# Editing a minibinder against a COQ10 START domain protein

The starting design is a 66-residue minibinder that lays its first helix against a largely hydrophobic surface of the target, a coenzyme Q-binding protein COQ10 START domain-containing protein from unclassified Bdellovibrionales. All structures and binding outcomes here are predictions, with no affinity measurements behind them.

The target, possibly one domain of a longer protein: MPKVERTEIFDVDIDSFYKVITDYEAYPSFVDGVSEIVVVKKTKTKAEVEFIINLIKKFSYSLDIKQKEGTGISWTLIKGDIFKKNTGGWILKDMKEKGTKVTYHLEVEFKGFAPQVVVNKLVANNLPAMMKAYYKKAKALKKVNDV

The starting binder: ENSQYKEIATILRLQDILDKANLPEDEARAIMEQFAEEIAGEDLTNEEIIERLREHLRDQLGIDVQ

Predicted complex (target, then binder):
């Protein structure tokens, strides 16, 4: 099964990273292209979130998200304008003084015609910058709390 | 540039280019599959991938898409 993944060890505590990836309503402030978030449902272990994206054109999709504190999140697609499949997650492991080992994985298929080889290549190209954005947000959260 | 949505935007551009070429669906599919094989082993940026599709259409079919 062709999915894309990347692992980094980031110098930030696991709780700060988990807080950033589960604070969906903050995404428009730091995730480029996200114009609005609608949280339909959120509990400690589950969320249903609609992502409204405004880049080349405006589209939206909704994810069913499972959350496990100290471990990460995973999701599947409920519905969307452009996706046939959107399955992925963040996997977090506490590395103590070394920081947090963060793995992002994603498998997407588009409703329109797009060869999976091209899709996977483009997604993989963007993972370093995307993951760094979440790291920077998590790091900034820790600086505020320490002051 | 820090967004997972850059790749989505690129894919949407590729689909738009192919739509503007106004090809029969089976021909458009064959062209995209050939294109995907051509670039699979190359280390290209998103913009280079977009331009390579335009060149492919121009060189192979005489179709000039913005």
């Amino acid at each position: 099964m062709p999915k894309v993944e990347r692992t980094e060890i980031f110098d930030v505590d696991i709780d700060s990273f988990y807080k950033v990836i589960t604070d969906y309503e903050a995404y428009p402030s730091f995730v480029d292209g996200v114009s609005e978030i609608v949280v339909v449902k959120k509990t400690k272990t589950k969320a249903e979130v609609e992502f409204i994206i405004n880049l080349i054109k405006k589209f939206s999709y909704s994810l069913d998200i499972k959350q496990k504190e100290g471990t990460g999140i995973s999701w599947t697609l409920i519905k969307g304008d452009i996706f046939k499949k959107n399955t992925g997650g963040w996997i977090l492991k506490d590395m103590k003084e070394k920081g947090t080992k963060v793995t992002y994985h994603l498998e997407v298929e588009f409703k329109g015609f797009a060869p999976q080889v091209v899709v996977n290549k483009l997604v993989a190209n963007n993972l370093p910058a995307m993951m760094k954005a979440y790291y920077k947000k998590a790091k900034a959260l820790k600086k505020v709390n320490d002051v | 540039e820090n967004s997972q949505y850059k790749e989505i935007a690129t894919i949407l551009r590729l689909q738009d280019i192919l739509d503007k070429a106004n090809l029969p669906e089976d021909e458009a599919r064959a062209i995209m599959e050939q294109f995907a094989e051509e670039i699979a082993g190359e280390d290209l940026t998103n913009e280079e991938i977009i331009e390579r599709l335009r060149e492919h259409l121009r060189d192979q079919l005489g179709i000039d898409v913005q």

The binder's N-terminal loop hydrogen-bonds to target Asp32. Along helix 1, Tyr5 sits among target Val31, Val34, Ile53 and Tyr61, while Ile8, Ile11 and Leu12 cover a patch that includes target Phe59, Phe83 and Phe110. Binder Gln15 bonds to the backbone of target Gly112 and Phe113, and helix 2 rests on the same loop.

Each mutant is made from, and compared with, the best design so far, called the parent sequence.

## 1. What does E1S do at the binder's tip?

Result: Predicted binding is essentially unchanged, and the parent sequence stays. Binder Glu1 bonds to target Asp32 through its backbone, whereas serine only grazes that residue. Neither the bond nor the negative charge seems to matter much.

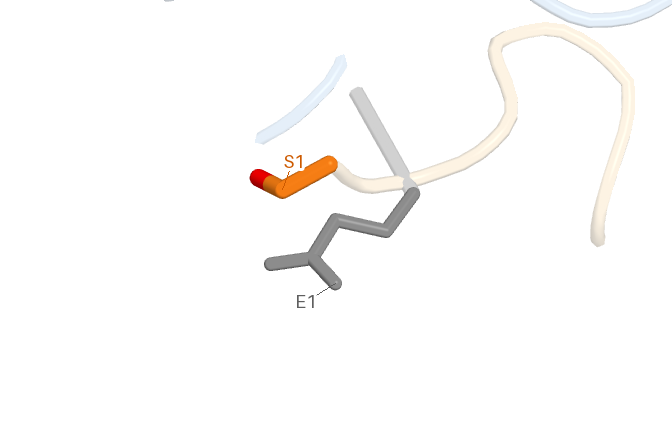
E1S with the old binder laid onto the new pose, old side chain gray and new orange; target residues, blue in other close-ups, are too distant to be drawn. These views use one predicted model apiece and draw its polar contacts as dashes; a bond that most other predictions lack is treated as absent in the text.

## 2. What about L14I in helix 1 with E33A in helix 2?

Result: The mutant comes out level in the prediction and is set aside. Leucine and isoleucine alike only brush target Val118 and Leu122, and neither residue at binder position 33 makes a lasting contact. Both edits lie at the margins.

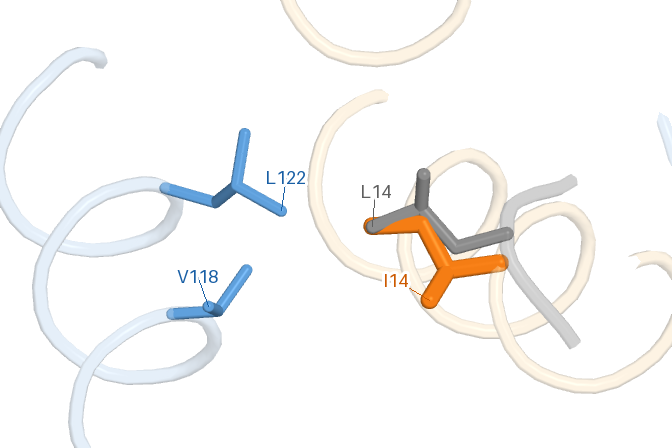
L14I beside target Val118 and Leu122.

## 3. How does E42I fare in the loop after helix 2?

Result: The complex is predicted to be about as stable as before, so the edit is dropped. Binder position 42 bonds to target Lys121 through its backbone, which isoleucine does just as glutamate did.

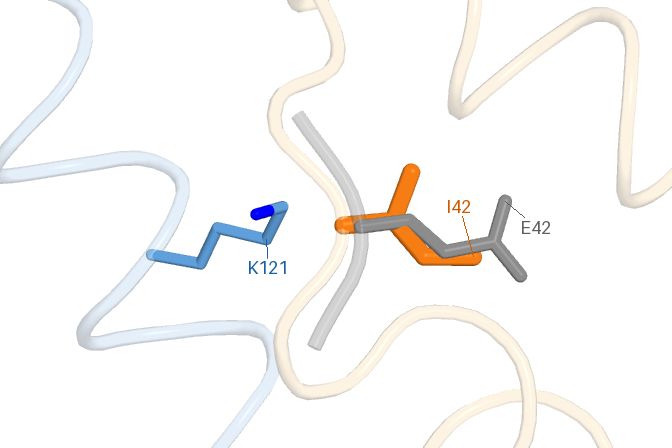
E42I beside target Lys121.

## 4. What happens when E1S is paired with E7A in helix 1?

Result: The pair is predicted to strengthen binding greatly, and the mutant becomes the parent sequence. E1S alone made no difference, which points to E7A.

Binder Glu7 lies against target Leu122 and Val123 and hydrogen-bonds to Asn126. Alanine gives up the bond but keeps both hydrophobic contacts, while binder Ser3 gains contact with target Val31, and Gln4 with Met130. A small nonpolar side chain probably lets the helix settle without the cost of burying a charge.

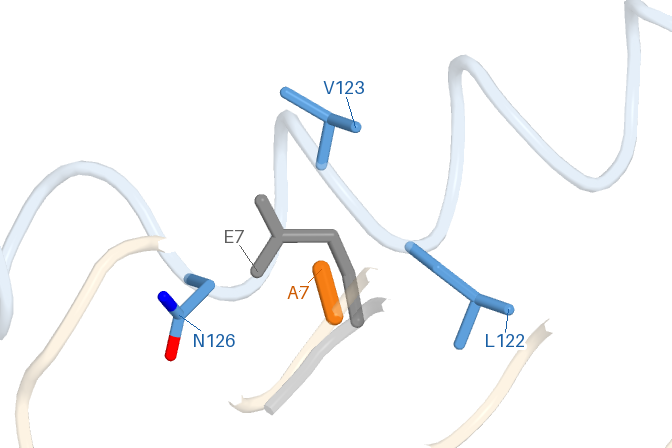
E7A with target Leu122, Val123 and Asn126.

## 5. What does reversing a charge with K6E do?

Result: There is no appreciable change in predicted binding, and the parent sequence stands. Binder Lys6 skims target Leu55 and Asn126, and glutamate skims only Asn126. Such a peripheral position apparently accepts either charge.

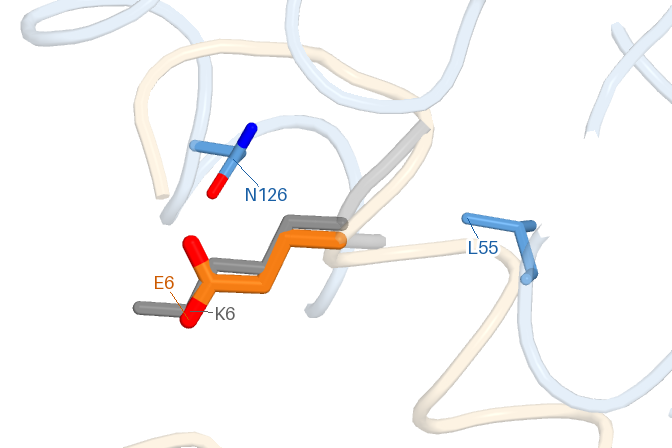
K6E near target Leu55 and Asn126.

## 6. How do I8P in helix 1 and E42V in the loop fare?

Result: The mutant roughly ties in the prediction and is not kept. Proline meets the same target rings as binder Ile8, namely Phe59, Phe83 and Phe110, and Val42 retains the backbone bond to target Lys121. Proline usually strains a helix, but its nonpolar ring may serve this patch well enough so near the helix's start.

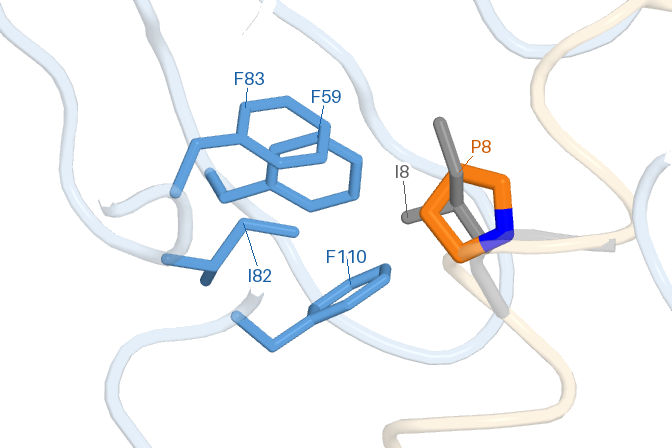
I8P among target Phe59, Ile82, Phe83 and Phe110.

## 7. What comes of S1F together with A7S?

Result: These edits are predicted to weaken binding and are discarded. Phenylalanine at the binder's tip hardly reaches target Asp32, much like serine. Binder Ser7 gains a bond to the backbone of target Leu122 but leaves Val123, and binder Gln4 loses target Met130 and Tyr134. A hydroxyl may suit this greasy spot poorly, though S1F could also be responsible.

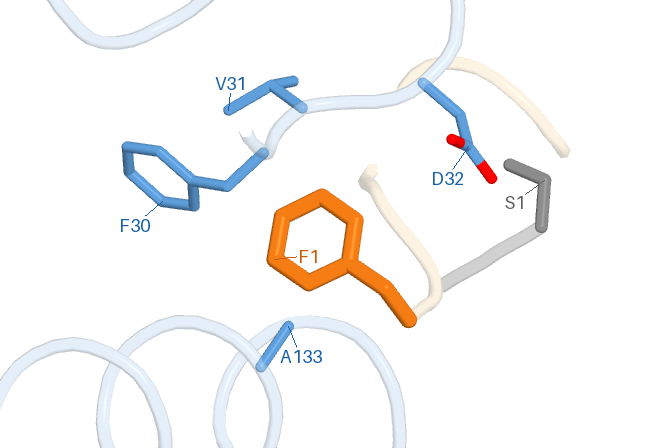
S1F near target Phe30, Val31, Asp32 and Ala133, with the old binder laid onto the new pose.

## 8. What do Q4I and I11V do within helix 1?

Result: This mutant comes out ahead in the prediction and takes over as the parent sequence. Binder Gln4 touches target Met130 and bonds to Tyr134, whereas isoleucine packs against Leu106 and Val123. The shorter Val11 keeps target Phe110 and Val119 but lets go of Leu122. Replacing a polar amide among hydrophobic neighbours is a plausible benefit, but the two edits cannot be separated.

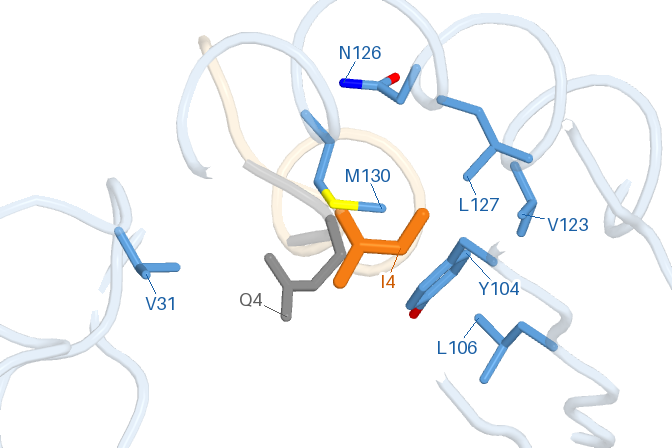
Q4I with nearby target residues, including Tyr104, Leu106, Val123 and Met130.

## 9. How about T10S in helix 1 with E33M in helix 2?

Result: The combination is predicted to stabilize the complex, and both edits carry forward. Binder Ser10 rests on target Leu122 as threonine did. Binder Glu33 only grazes target Phe113, while methionine settles on Pro115, a nonpolar ring suited to its flexible, oily side chain. Binder Asn46 also gains a bond to the backbone of target Leu122. Either edit could be contributing.

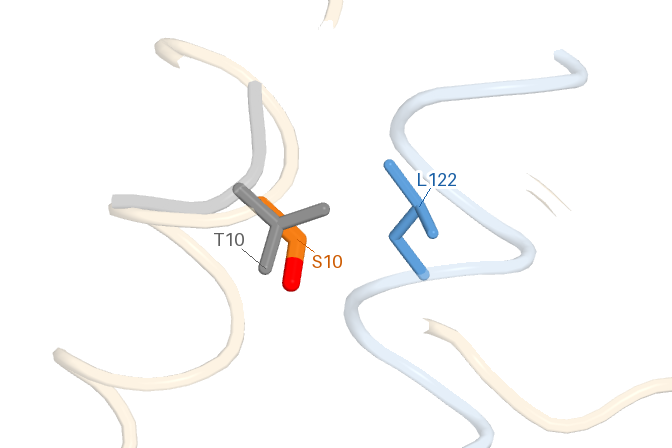
T10S against target Leu122.

## 10. What is the effect of A7I with M32Q?

Result: The mutant falls far behind in the prediction, leaving the parent sequence in place. Binder Ile7 adds target Phe110 and Leu122 to alanine's contacts with Val123 and Asn126. However, binder Ile4 loses target Leu106, and Ser3 and Tyr5 both lose Val31, suggesting that the extra bulk displaces the helix. Gln32 still meets target Phe113 and Pro115, but is more polar than methionine and may share the blame.

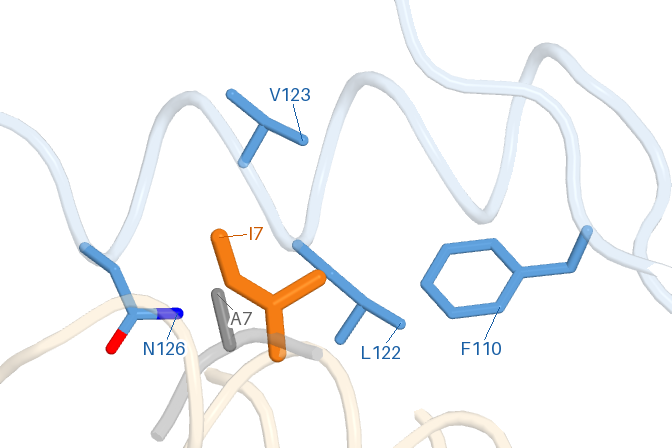
A7I among target Phe110, Leu122, Val123 and Asn126.

## 11. What follows from I4Y in helix 1 and N46S in helix 3?

Result: A large weakening of binding is predicted, and neither edit is retained. Binder Tyr4 keeps target Leu106 and adds Val123, but neighbouring Ser3 loses target Val31 and its bond to the Asp32 backbone. The shorter Ser46 forfeits asparagine's bonds to target Asn125 and the Leu122 backbone. Crowding at one site, lost reach at the other, or both could explain it.

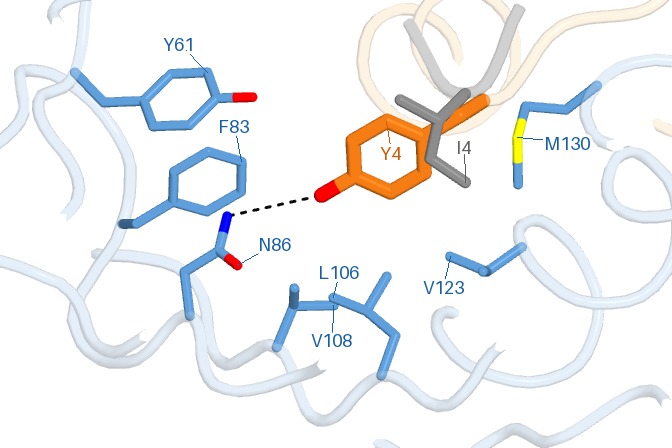
I4Y with surrounding target residues, including Tyr61, Phe83, Leu106 and Val123.

## 12. What do S3Q and Q15H do at opposite ends of helix 1?

Result: Together they are predicted to destabilize the complex severely, so the parent sequence remains. Binder Ser3 nestles against target Val31 and Asp32, bonding to the Asp32 backbone and, through its own backbone, to Asn126. Glutamine trades all this for contact with target Ala129. His15 preserves the bond to target Phe113's backbone and adds contact with Phe110. The visible damage is mostly at position 3, though that does not clear Q15H.

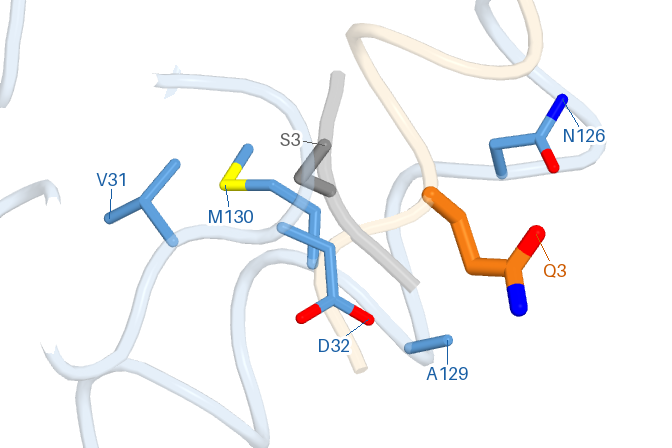
S3Q near target Val31, Asp32, Asn126, Ala129 and Met130.

## 13. How does A7E fare alongside E42D?

Result: This mutant trails by a wide margin in the prediction and is dropped. Binder Glu7 again bonds to target Asn126, but binder Ser3 loses its own bond to that residue. Asp42 also loses the backbone bond to target Lys121. The outcome fits a cost for placing charge beside target Leu122 and Val123, although E42D may add to it.

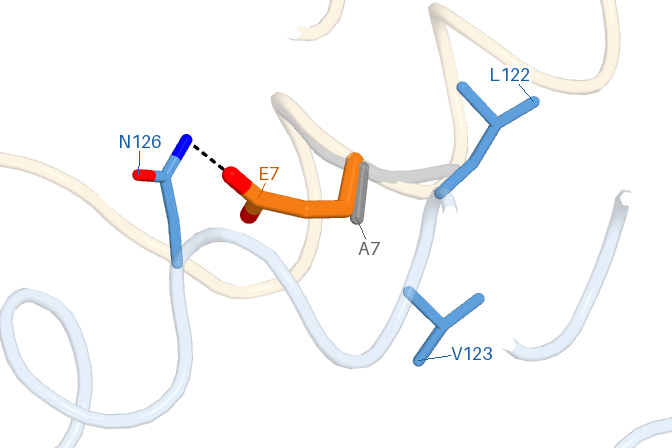
A7E with target Leu122, Val123 and Asn126.

## 14. What about S3T in the first loop with A36P in helix 2?

Result: Binding is predicted to weaken, and the parent sequence is unchanged. Threonine has a hydroxyl too, and reproduces binder Ser3's contacts. Pro36 presses on target Val117 and Val118, which alanine only skimmed, while binder Arg29 loses target Phe113 and Met33 loses Pro115. Proline may distort helix 2, but threonine's extra methyl cannot be excluded as a cause.

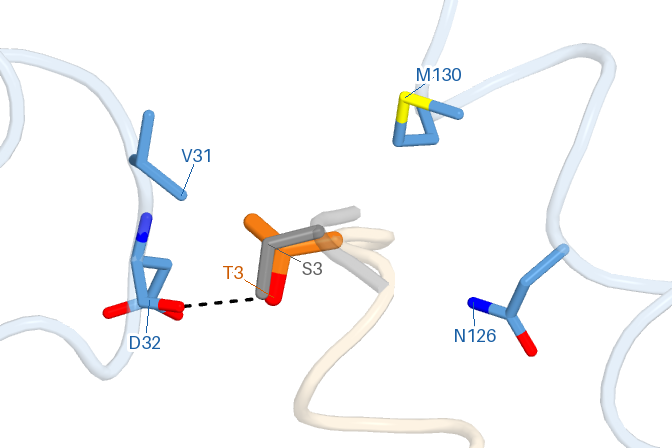
S3T with target Val31, Asp32, Asn126 and Met130.

## 15. What does S3A do on its own?

Result: The edit is predicted to weaken binding sharply and is rejected. Binder Ala3 still touches target Asp32 and keeps its backbone bond to Asn126. It loses Val31 and, lacking a hydroxyl, the bond to the Asp32 backbone. This single edit suggests that serine's hydroxyl is an important anchor for the binder's N-terminal loop.

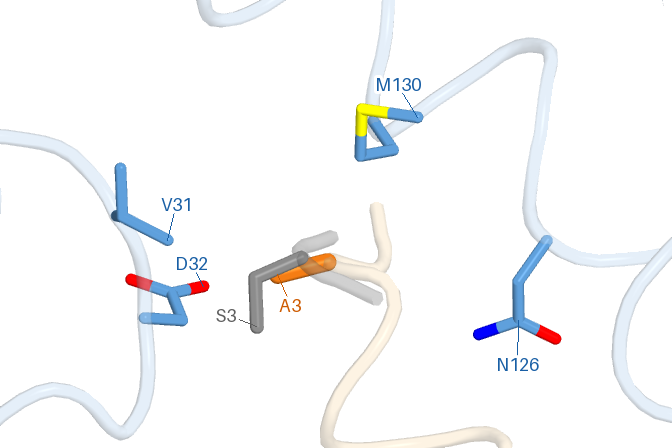
S3A with target Val31, Asp32, Asn126 and Met130.

## 16. What does L18A do farther along helix 1?

Result: The mutant comes out ahead in the prediction and becomes the parent sequence. Binder Leu18 only brushes target Phe113, and alanine has no persistent contact, so the site itself explains little. Elsewhere, binder Phe35 gains target Val118 and Ala36 gains Pro115, while Leu14 leaves Leu122. Removing bulk may let helix 2 sit more snugly.

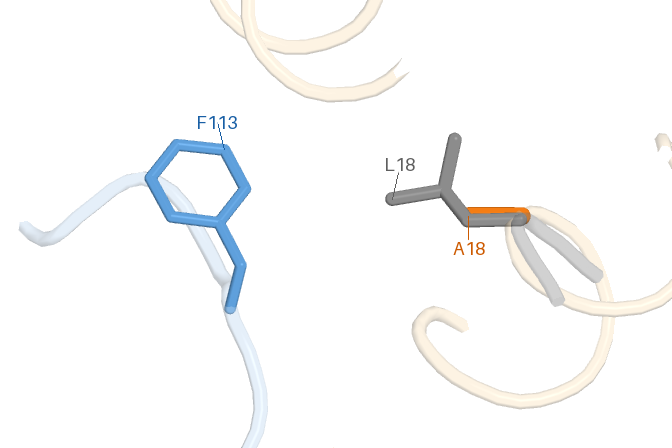
L18A near target Phe113.

## 17. What happens with S1R and E42D in the binder's loops?

Result: The pair is predicted to destabilize the complex and is not adopted. Binder Arg1 only grazes target Asp32, forming no salt bridge despite their opposite charges. Asp42 keeps the backbone bond to target Lys121 this time. Binder Phe35 loses target Val118, but the contacts offer no clear explanation.

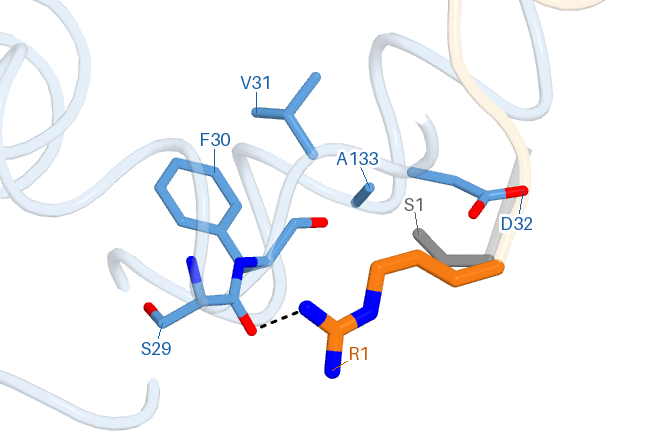
S1R near target Ser29, Phe30, Val31, Asp32 and Ala133.

## 18. How do R29E in helix 2 and L44V in the following loop fare?

Result: The mutant comes out behind in the prediction, and the parent sequence stays. Binder Glu29 touches target Phe113 as arginine did, and Val44 retains leucine's backbone bond to target Asn125. Yet binder Met33 loses target Phe113 and Pro115, and Ala36 moves from Pro115 to Val117. Helix 2 seems to shift, and either edit could be the cause.

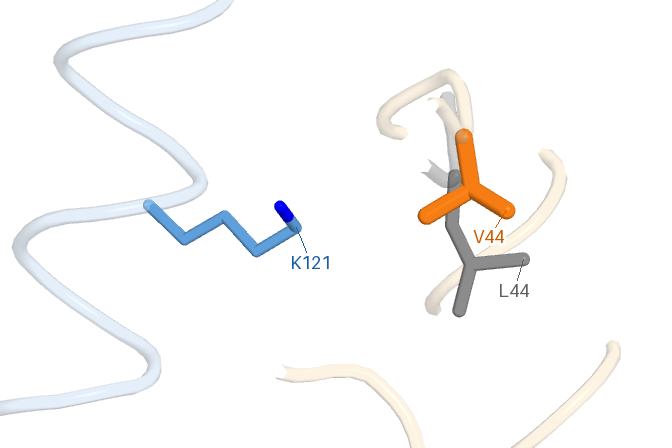
L44V near target Lys121.

## The best design

Mutant 16 is the best overall, carrying E1S, Q4I, E7A, T10S, I11V, L18A and E33M. It is predicted to bind far more strongly than the starting design, with a confidently modelled interface.

Its sequence: SNSIYKAIASVLRLQDIADKANLPEDEARAIMMQFAEEIAGEDLTNEEIIERLREHLRDQLGIDVQ

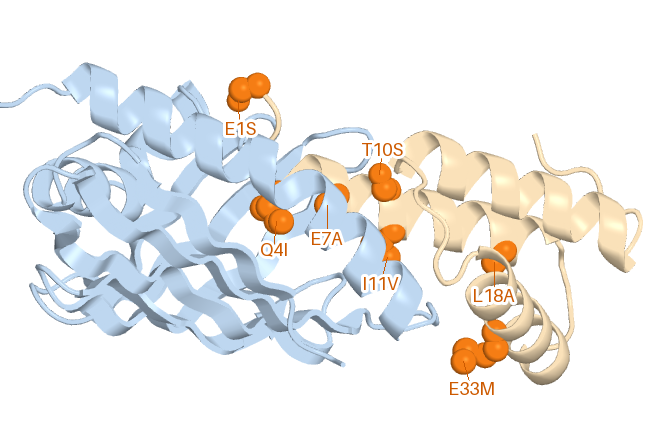
The final complex, with the target pale blue, the binder pale orange and side chains that differ from the start as orange spheres.

## What this target wants from a binder

The predictions favor a hydrophobic face on helix 1. Binder Ile4 meets target Leu106, Tyr5 packs against Val31, Val34, Ile53 and Tyr61, and Ile8, Val11 and Leu12 gather around Phe110. Tyr5 and Leu12 were never varied, so their importance is inferred from contacts.

The clearest preferences are for small side chains: serine at binder position 3 to bond to the target's Asp32 backbone, alanine at 7 against the target's Val123, and alanine rather than leucine at 18.

Around this core, the favored design places binder Met32 and Met33 on target Phe113 and Pro115. Its amide side chains supply hydrogen bonds, from Gln15 to the backbone of target Gly112 and Phe113, and from Asn46 to target Asn125 and the Leu122 backbone.

Above all, the predictions argue against losing the hydroxyl at binder position 3 or putting glutamate at 7. Evidence from paired edits also cautions against bulk at 3 or 7, serine at 7 or 46, tyrosine at 4, proline at 36 and aspartate at 42. Added contacts alone are a poor guide, since several mutants that gain them at the edited site are still predicted to bind more weakly.